Scientist: What surface of the target does the binder cover?

Colleague: The target is a malectin domain-containing carbohydrate-binding protein from Micromonospora, possibly just one domain of it, and the binder is an antibody Fv. The covered patch is built from strands and loops, with a short piece of helix at one edge. An exposed tyrosine sits among acidic side chains, with greasy strand residues and a few basic side chains around them. Every structure and every outcome we discuss is a computer prediction; nothing here has been measured.

Scientist: These are the sequences at the outset, with each chain numbered straight through from its first residue.
Target: MGLRRRQDACHEADIAGTQDDALFRTQRTGETFSYVFKNAPAGTYRIGLDFAEIEKVKAGKRAFDVLAGGKVLLYDHDVQAKVGALTADLNTVIVEHTGGDLKIELRREKGEGDPILNALKVQQDPRL
Starting antibody: VH: QVQLQESGPGLVAPSQSLSITCTVSGFSLTDYIVNWVRQPPGKGLEWLGMIFRDDMKVYNSALKSRLSISKDNSKSQVFLKMNSLHTDDTARYYCARVQSQRMAYWGQGTTLTVSS VL: DIVLTQSPASLSASVGETVTITCRASGNINGYLAWYQQKQGKSPQLLVYYASNLADGVPSRFSGSGSGTQYSLKINSLQPDDFGSYYCQHFTPMPLTFGGGTKLEIK

Predicted starting complex, target first:
């Protein structure tokens, strides 16, 4: 019995801008999805958000938001418009967290294609 | 053809409230985020806030307590409301359409003067 | 909030010269930077987005570059139409802020 709410995508083309093509040939997608880091300590976090537009989607047709703890990290993000198709889009965003669950949420803007995410990395800054 | 046009009262007394309307054409407000930006005379640009397609709003933190953005999708209108006006709020007010994190389409702006 | 510091605040140059305007961010903005041109009495016009992508219709003598906290707008072979004010603007993280502007005047 599988889930009906989302689909994972897989693409076999070479991905420019990375030496880890396998990482970018699969991705999470869906209208809205999230990752929850339970009981994350308060502090400064470095959030890595890696995307690749692996379908033939024109600029302006897939745009989405990324939130952390309700705070907007990226709004109306359009990988095709930024770097083009089949090209790694690597992002690092710093966020202050007050403790408790840290939720990273991706959500579709109405009238746009579904969010994509190829890799997520969450690191607490050790100097904190 | 994408167009945005701001309209407002022009002149308002201090302590009163402002309402500026951005009327859009050539696109639907259900498809695009709209920003508000102002420019005091002879000064630079200041971002005021934005309204997302689903009515989520983000505001300039310094003005957040006085500022409200709303829209009516069926009338193709976005509204900027500001309370407790001060003479420092004198500026040209713009709305701009966001697409893929950039503002390529701006209205011509409307001037607000706050004066006794 | 991110503070964008533009340099210089004003600049005089002759037609045909090449100029560079800089924008320094108080924290890493990961290339999420746009440049706008504004002529006296007119609305801002987008020149560059994502640090280096030219907006539609912008002449190739304009170019943007930079990463992290340091960004530049370069205008090769200035034309009379290029004089006006230039603003950088970051679009993540929130809230959005503009640089203080650079006024480019004919010498």

Colleague: With numbers, the tyrosine is target Y75. Its acidic neighbours are D65, D76, D78 and E109, the basic residues include K82 and R107, and the greasy ones include V72, L73, L74 and V93. In the starting model, both antibody chains reach Y75. The heavy chain also covers the acidic side and R107, while the light chain covers the strands and the helix edge at A81 and K82.

Scientist: The first step is on the heavy chain, in CDR-H2: F52→H. How does it fare?

Colleague: It falls far behind in the prediction, so the starting design remains the incumbent. Heavy F52 lies against target D65 and Y75. With histidine there, the model gives no trustworthy placement for the side chain, so its contacts can't be read. Histidine is smaller and more polar than phenylalanine, which probably makes it a poorer partner for Y75.

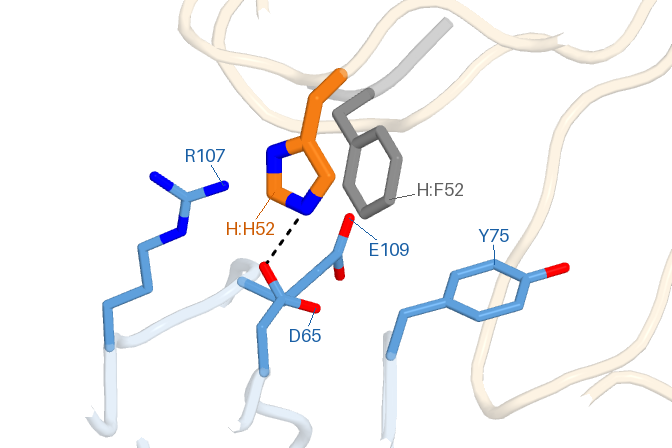
Close-up of heavy F52→H, with the old side chain gray, the new one orange, and target residues D65, Y75, R107 and E109 blue. Here and below, any dashes link polar atoms that lie close in one sampled model; only those that persist from model to model count as bonds in the text.

Scientist: Next is the light chain, in CDR-L1: Y32→W. What does the larger aromatic do?

Colleague: It finishes level with the incumbent in the prediction and is not carried forward. Light Y32 packs against target L74, H77 and K82 and hydrogen-bonds to K82 and N91. Tryptophan keeps the packing and extends it to N91 and V93, but loses both hydrogen bonds. The wider contact and the lost polar ones may roughly cancel.

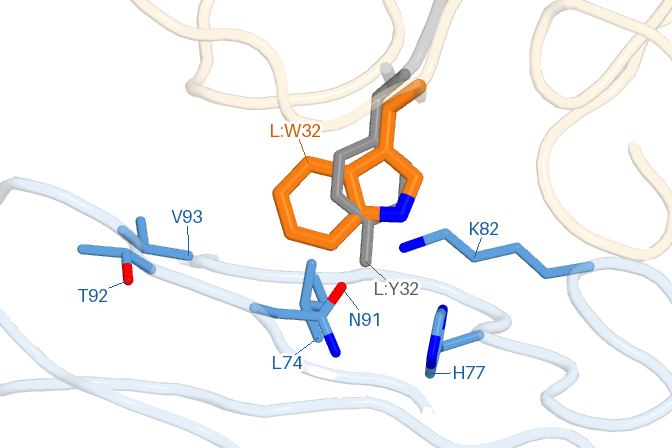
Close-up of light Y32→W, with target residues L74, H77, K82, N91, T92 and V93.

Scientist: The same light-chain position again, this time with a small polar residue: Y32→N.

Colleague: This mutation comes out ahead in the prediction and becomes the incumbent, so light N32 is carried forward. Asparagine gives up the packing on target L74, H77 and K82 but keeps the hydrogen bonds to K82 and N91. Elsewhere, heavy I33 now touches Y75 and light N30 touches N91. Heavy Q101 trades its packing on Y75 and its bond to H77 for a backbone-to-backbone bond with D76. The ring's packing seems dispensable here, though the contacts don't show clearly why losing it should help.

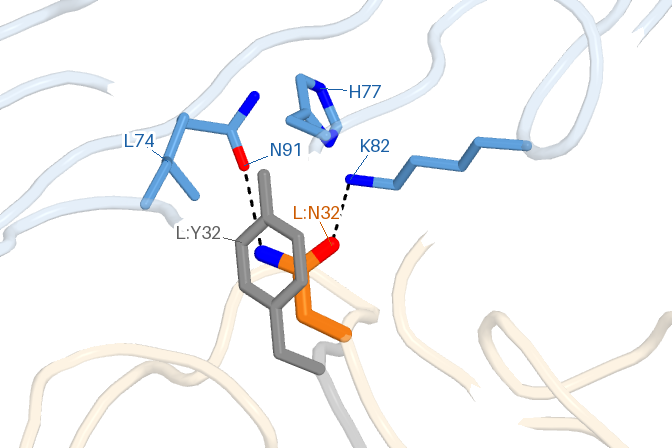
Close-up of light Y32→N, with target residues L74, H77, K82 and N91.

Scientist: Now CDR-H3 of the heavy chain: V98→N, a greasy side chain exchanged for a polar one.

Colleague: The prediction can't separate it from the incumbent, which stays as it is. Heavy V98 rests on target Y75 and D76; asparagine keeps the contact with Y75 but not the one with D76. Heavy Q101 regains packing on Y75, which may offset that loss.

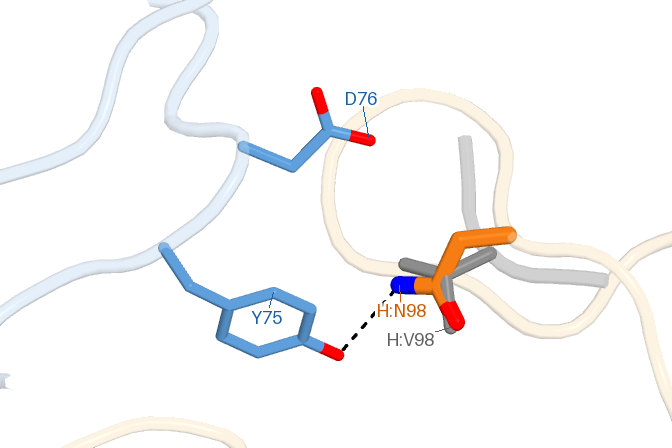
Close-up of heavy V98→N, with target residues Y75 and D76.

Scientist: Back to heavy position 52 in CDR-H2, with F52→Y. That adds only a hydroxyl to the ring.

Colleague: Even so, it lands behind in the prediction, and heavy F52 stays. Tyrosine still packs on target D65 and Y75 and adds a hydrogen bond to D65. Around it, though, heavy I33 loses its contact with E109, heavy R53 loses a hydrogen bond to the E109 backbone, and heavy Q101 loses its backbone pairing with D76. One new polar contact apparently doesn't pay for those losses.

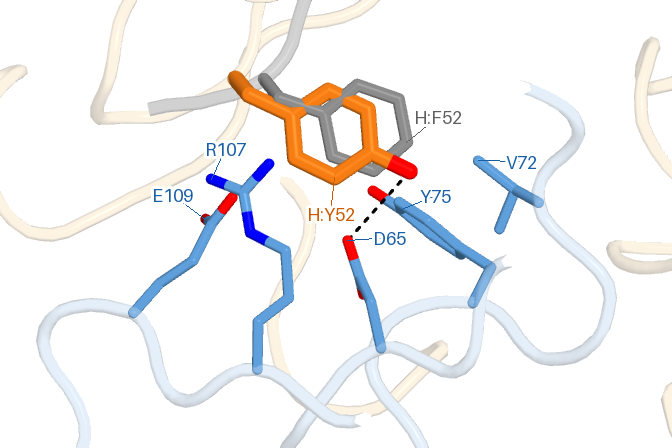
Close-up of heavy F52→Y, with target residues D65, V72, Y75, R107 and E109.

Scientist: The target is acidic near that residue. What about F52→K on the heavy chain?

Colleague: That one is behind as well, and the incumbent is unchanged. Heavy K52 forms modelled salt bridges with target D65 and E109, so the charges do match. But it no longer packs on Y75, and the three neighbouring contacts that disappeared with tyrosine disappear here too. Heavy R53 picks up a salt bridge with E112, while heavy D54 ends up close to E109, which carries the same negative charge. A likely reading is that opposite charge can't replace an aromatic ring beside Y75.

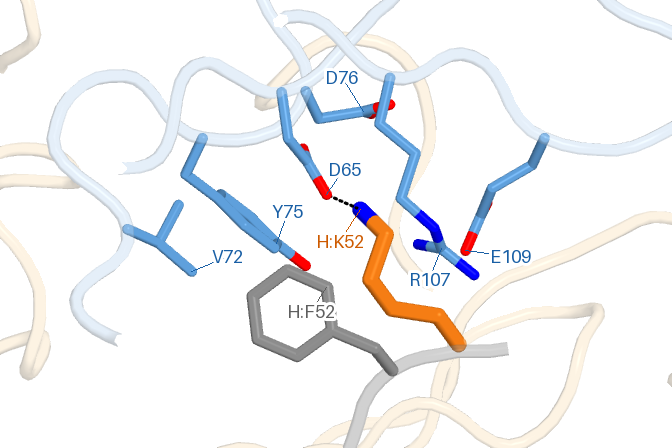
Close-up of heavy F52→K, with target residues D65, V72, Y75, D76, R107 and E109.

Scientist: Over to CDR-L3 on the light chain: F91→Y, another hydroxyl added to a ring.

Colleague: Here the hydroxyl version moves ahead in the prediction. Light Y91 joins light N32 in the new incumbent. Both rings pack on target Y75, and the new hydroxyl shows no contact of its own. The changes are elsewhere: heavy Q101 packs on Y75 again, its backbone bonds to Y75, and it recovers its hydrogen bond to H77, at the cost of its backbone pairing with D76. Light Y50 loses its contacts with H77. An aromatic ring clearly suits this spot in the model, but the contacts don't pin down what the hydroxyl adds.

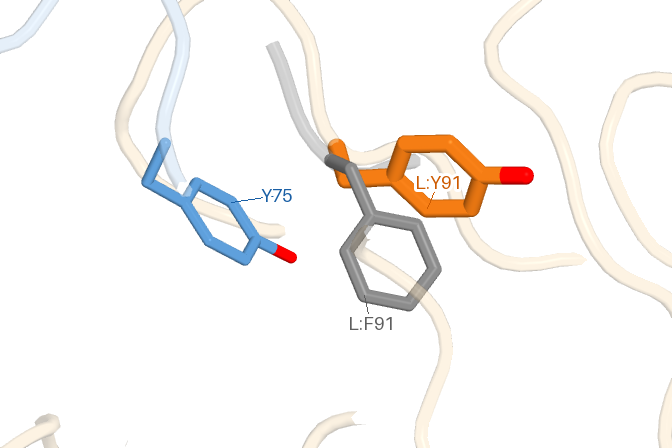
Close-up of light F91→Y, with target residue Y75.

Scientist: Heavy CDR-H3 again: S100→T, which keeps the hydroxyl and adds a methyl group.

Colleague: No real difference in the prediction, so heavy S100 stays. Serine bonds to target D76 through its backbone and to D78 through its side chain, and it also packs on D78. Threonine keeps the backbone bond and the packing but loses the side-chain bond. Further off, light P93 and M94 gain contacts with the strands, while heavy R53 and Q101 each drop a hydrogen bond. Gains and losses may simply balance.

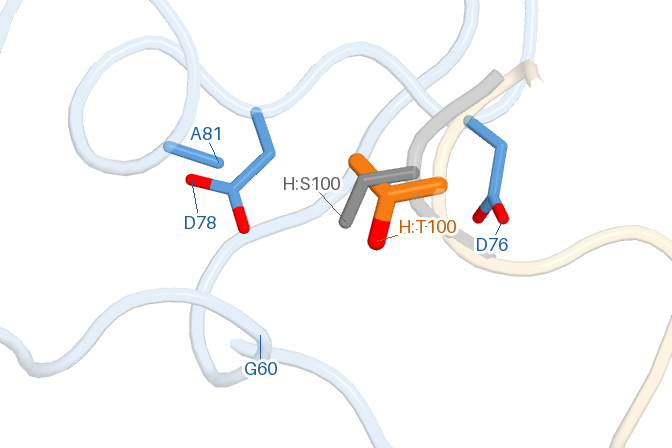
Close-up of heavy S100→T, with target residues G60, D76, D78 and A81.

Scientist: Light position 32 now holds asparagine. What if it shrinks further, N32→S?

Colleague: It ties with the incumbent in the prediction, and asparagine is kept. Light N32 hydrogen-bonds to target K82 and N91; the shorter serine makes neither bond and only grazes K82. Since so little is lost, those two bonds probably contribute little to the predicted binding.

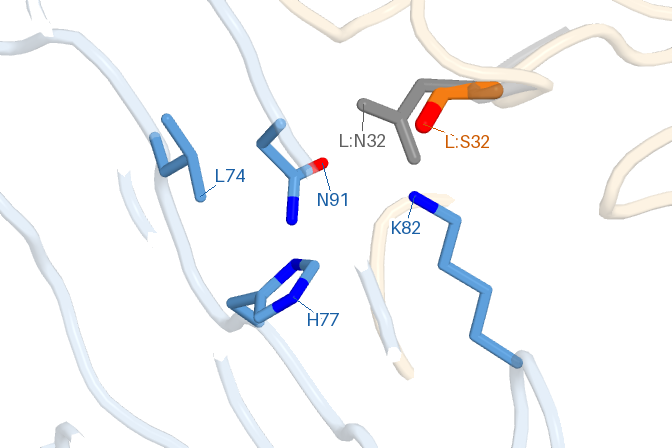
Close-up of light N32→S, with target residues L74, H77, K82 and N91.

Scientist: Next in light CDR-L3 is P93→G, a rigid residue replaced by one with no side chain.

Colleague: Ahead in the prediction, and so light G93 joins N32 and Y91 in the incumbent. Light P93 has only marginal contact with target L73 and V93. Glycine instead forms a backbone-to-backbone hydrogen bond with L73. Proline's backbone nitrogen has no hydrogen to share and glycine's does, so the swap may make room for that pairing. Other contacts shift too: heavy F52 reaches E109, heavy R53 now bonds to E109 through its own backbone, and light T92 lets go of L74.

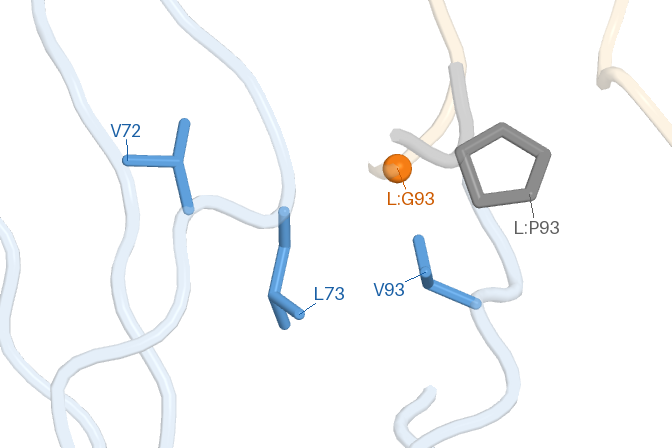
Close-up of light P93→G, with target residues V72, L73 and V93.

Scientist: Now CDR-L2 of the light chain: N53→K, polar to positively charged.

Colleague: It is a draw in the prediction, and light N53 remains. Asparagine's side chain hydrogen-bonds to the backbone of target A81. Lysine loses that bond and makes only slight contact with A81 and K82. A positive charge has little to gain beside K82, yet the predicted cost is negligible, so this edge of the interface looks tolerant.

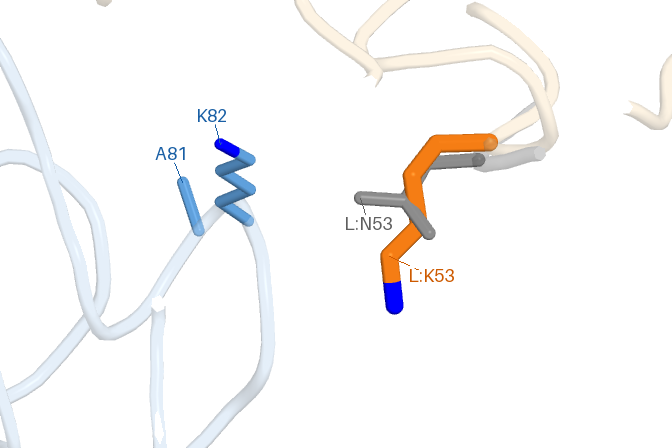
Close-up of light N53→K, with target residues A81 and K82.

Scientist: In light CDR-L1, then, N28→P?

Colleague: Nothing to choose between them in the prediction, and light N28 is retained. Asparagine only brushes target T92, whereas proline packs on T92 and I94. Meanwhile light N30 loses its packing on T92 and heavy R53 loses its backbone bond to E109, while heavy Y32 gains contact with K110. The new packing may be offset by those losses.

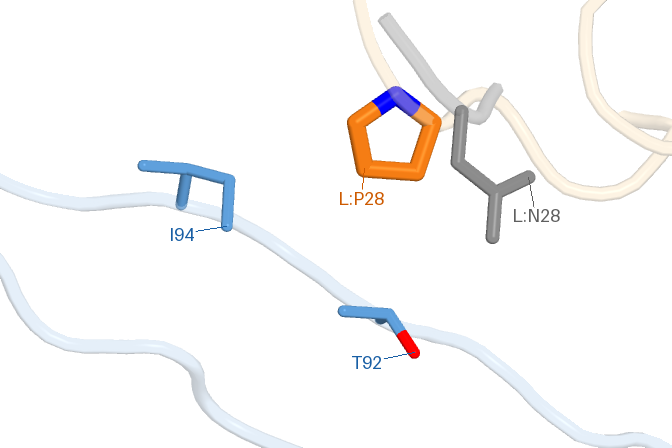
Close-up of light N28→P, with target residues T92 and I94.

Scientist: And a drastic trim in light CDR-L2: Y50→A?

Colleague: Level once more in the prediction, so light Y50 stays in the incumbent. Tyrosine packs on target A81 and K82 and hydrogen-bonds to the backbone of D78. Alanine keeps only some packing on K82. Losing most of a large side chain at so little predicted cost suggests this residue isn't carrying much of the binding.

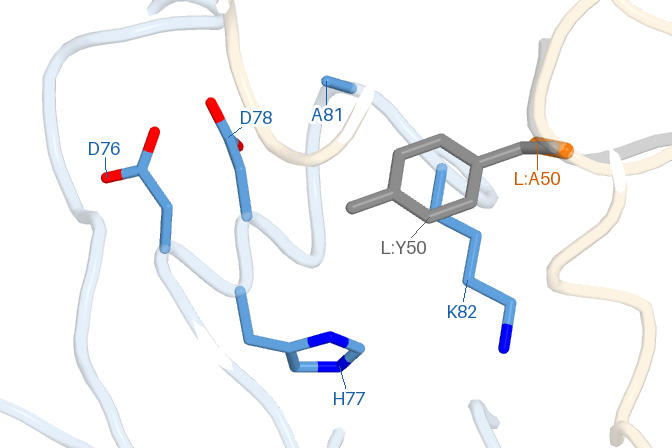
Close-up of light Y50→A, with target residues D76, H77, D78, A81 and K82.

Scientist: Heavy position 98 once more, in CDR-H3, with a longer greasy side chain: V98→L.

Colleague: Leucine drops behind in the prediction, and heavy V98 is kept. Valine packs on target Y75 and D76. Leucine holds on to Y75 only, and heavy I33 loses its own contact with Y75. Asparagine also gave up D76 here and stayed level, so that loss alone doesn't account for the result; leucine's extra bulk may disturb the packing around Y75.

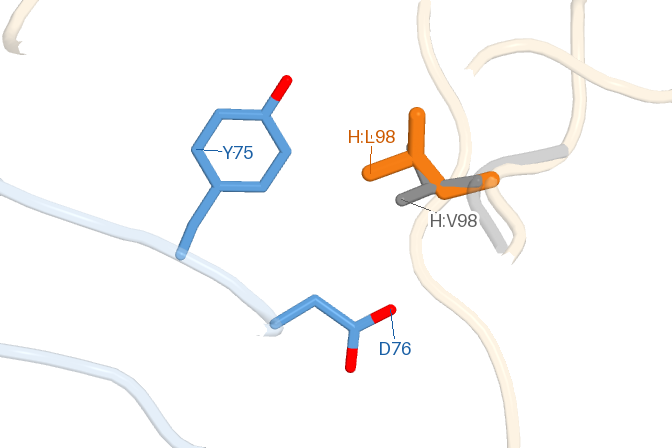
Close-up of heavy V98→L, with target residues Y75 and D76.

Scientist: Heavy D54 in CDR-H2 sits near both a basic and an acidic target residue. What does D54→Q do?

Colleague: It matches the incumbent in the prediction without passing it, so heavy D54 stays. Aspartate forms a salt bridge with target R107 but sits close to the like-charged E109. Glutamine gives up the salt bridge, packs on E109 and hydrogen-bonds with it. Removing the negative charge probably trades one benefit for another.

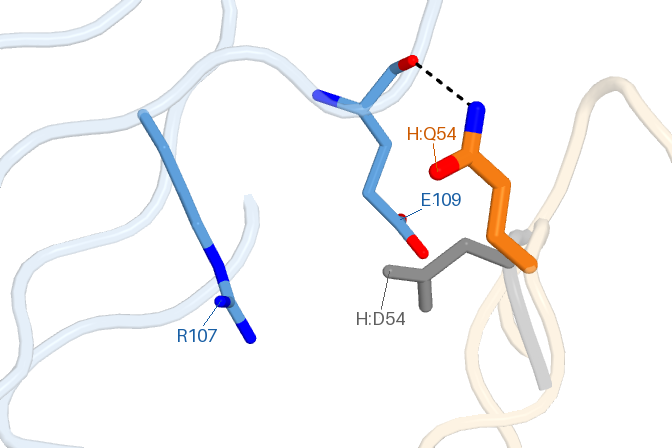
Close-up of heavy D54→Q, with target residues R107 and E109.

Scientist: That is the last step. Which design stands as the overall best?

Colleague: The incumbent with three light-chain mutations, Y32→N, F91→Y and P93→G, and the heavy chain unchanged. It finishes far ahead of the starting design in the prediction, and its modelled interface is confident. Whether it binds in reality is unknown.
Final antibody: VH: QVQLQESGPGLVAPSQSLSITCTVSGFSLTDYIVNWVRQPPGKGLEWLGMIFRDDMKVYNSALKSRLSISKDNSKSQVFLKMNSLHTDDTARYYCARVQSQRMAYWGQGTTLTVSS VL: DIVLTQSPASLSASVGETVTITCRASGNINGNLAWYQQKQGKSPQLLVYYASNLADGVPSRFSGSGSGTQYSLKINSLQPDDFGSYYCQHYTGMPLTFGGGTKLEIK

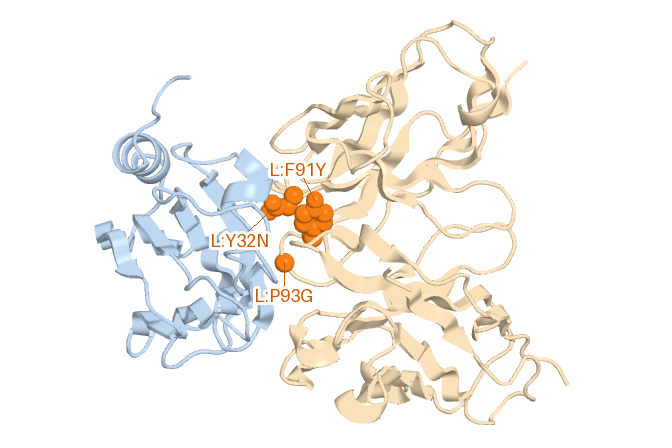
The whole final complex, with the target pale blue, the binder pale orange, and the side chains that differ from the start shown as orange spheres.

Scientist: So what does this target want from a binder?

Colleague: Above all, the predictions favor a snug, largely nonpolar and aromatic setting around target Y75. Heavy position 52 is the most demanding one tested: it wants phenylalanine, and histidine, tyrosine and lysine all fall behind, even when they gain polar or charged contacts. Light position 91 wants an aromatic ring, with tyrosine favored over phenylalanine. Heavy position 98 wants a modest side chain: valine and asparagine are level, leucine is worse.

Scientist: And around that centre?

Colleague: On the strand side, light position 93 favors glycine over proline, plausibly because of the backbone pairing with L73. At light position 32, asparagine beats tyrosine, but serine equals asparagine, so small and polar is the safer lesson than any particular hydrogen bond. On the acidic side, heavy R53 forms salt bridges with D76 and E109 in the final model, which makes sense by charge, though no mutation tests it. Heavy D54 can be glutamine without predicted loss.

Scientist: Where is there freedom, and what should be avoided?

Colleague: Light positions 28, 50 and 53 and heavy position 100 each accept the one change tried there, so they look like places to adjust other properties, one change at a time. What to avoid is replacing the phenylalanine at heavy 52, adding bulk at heavy 98, or assuming that an extra hydrogen bond or salt bridge must help. Several of these steps also shift contacts far from the mutation, so the reasons remain inferences even where the predicted ranking is clear.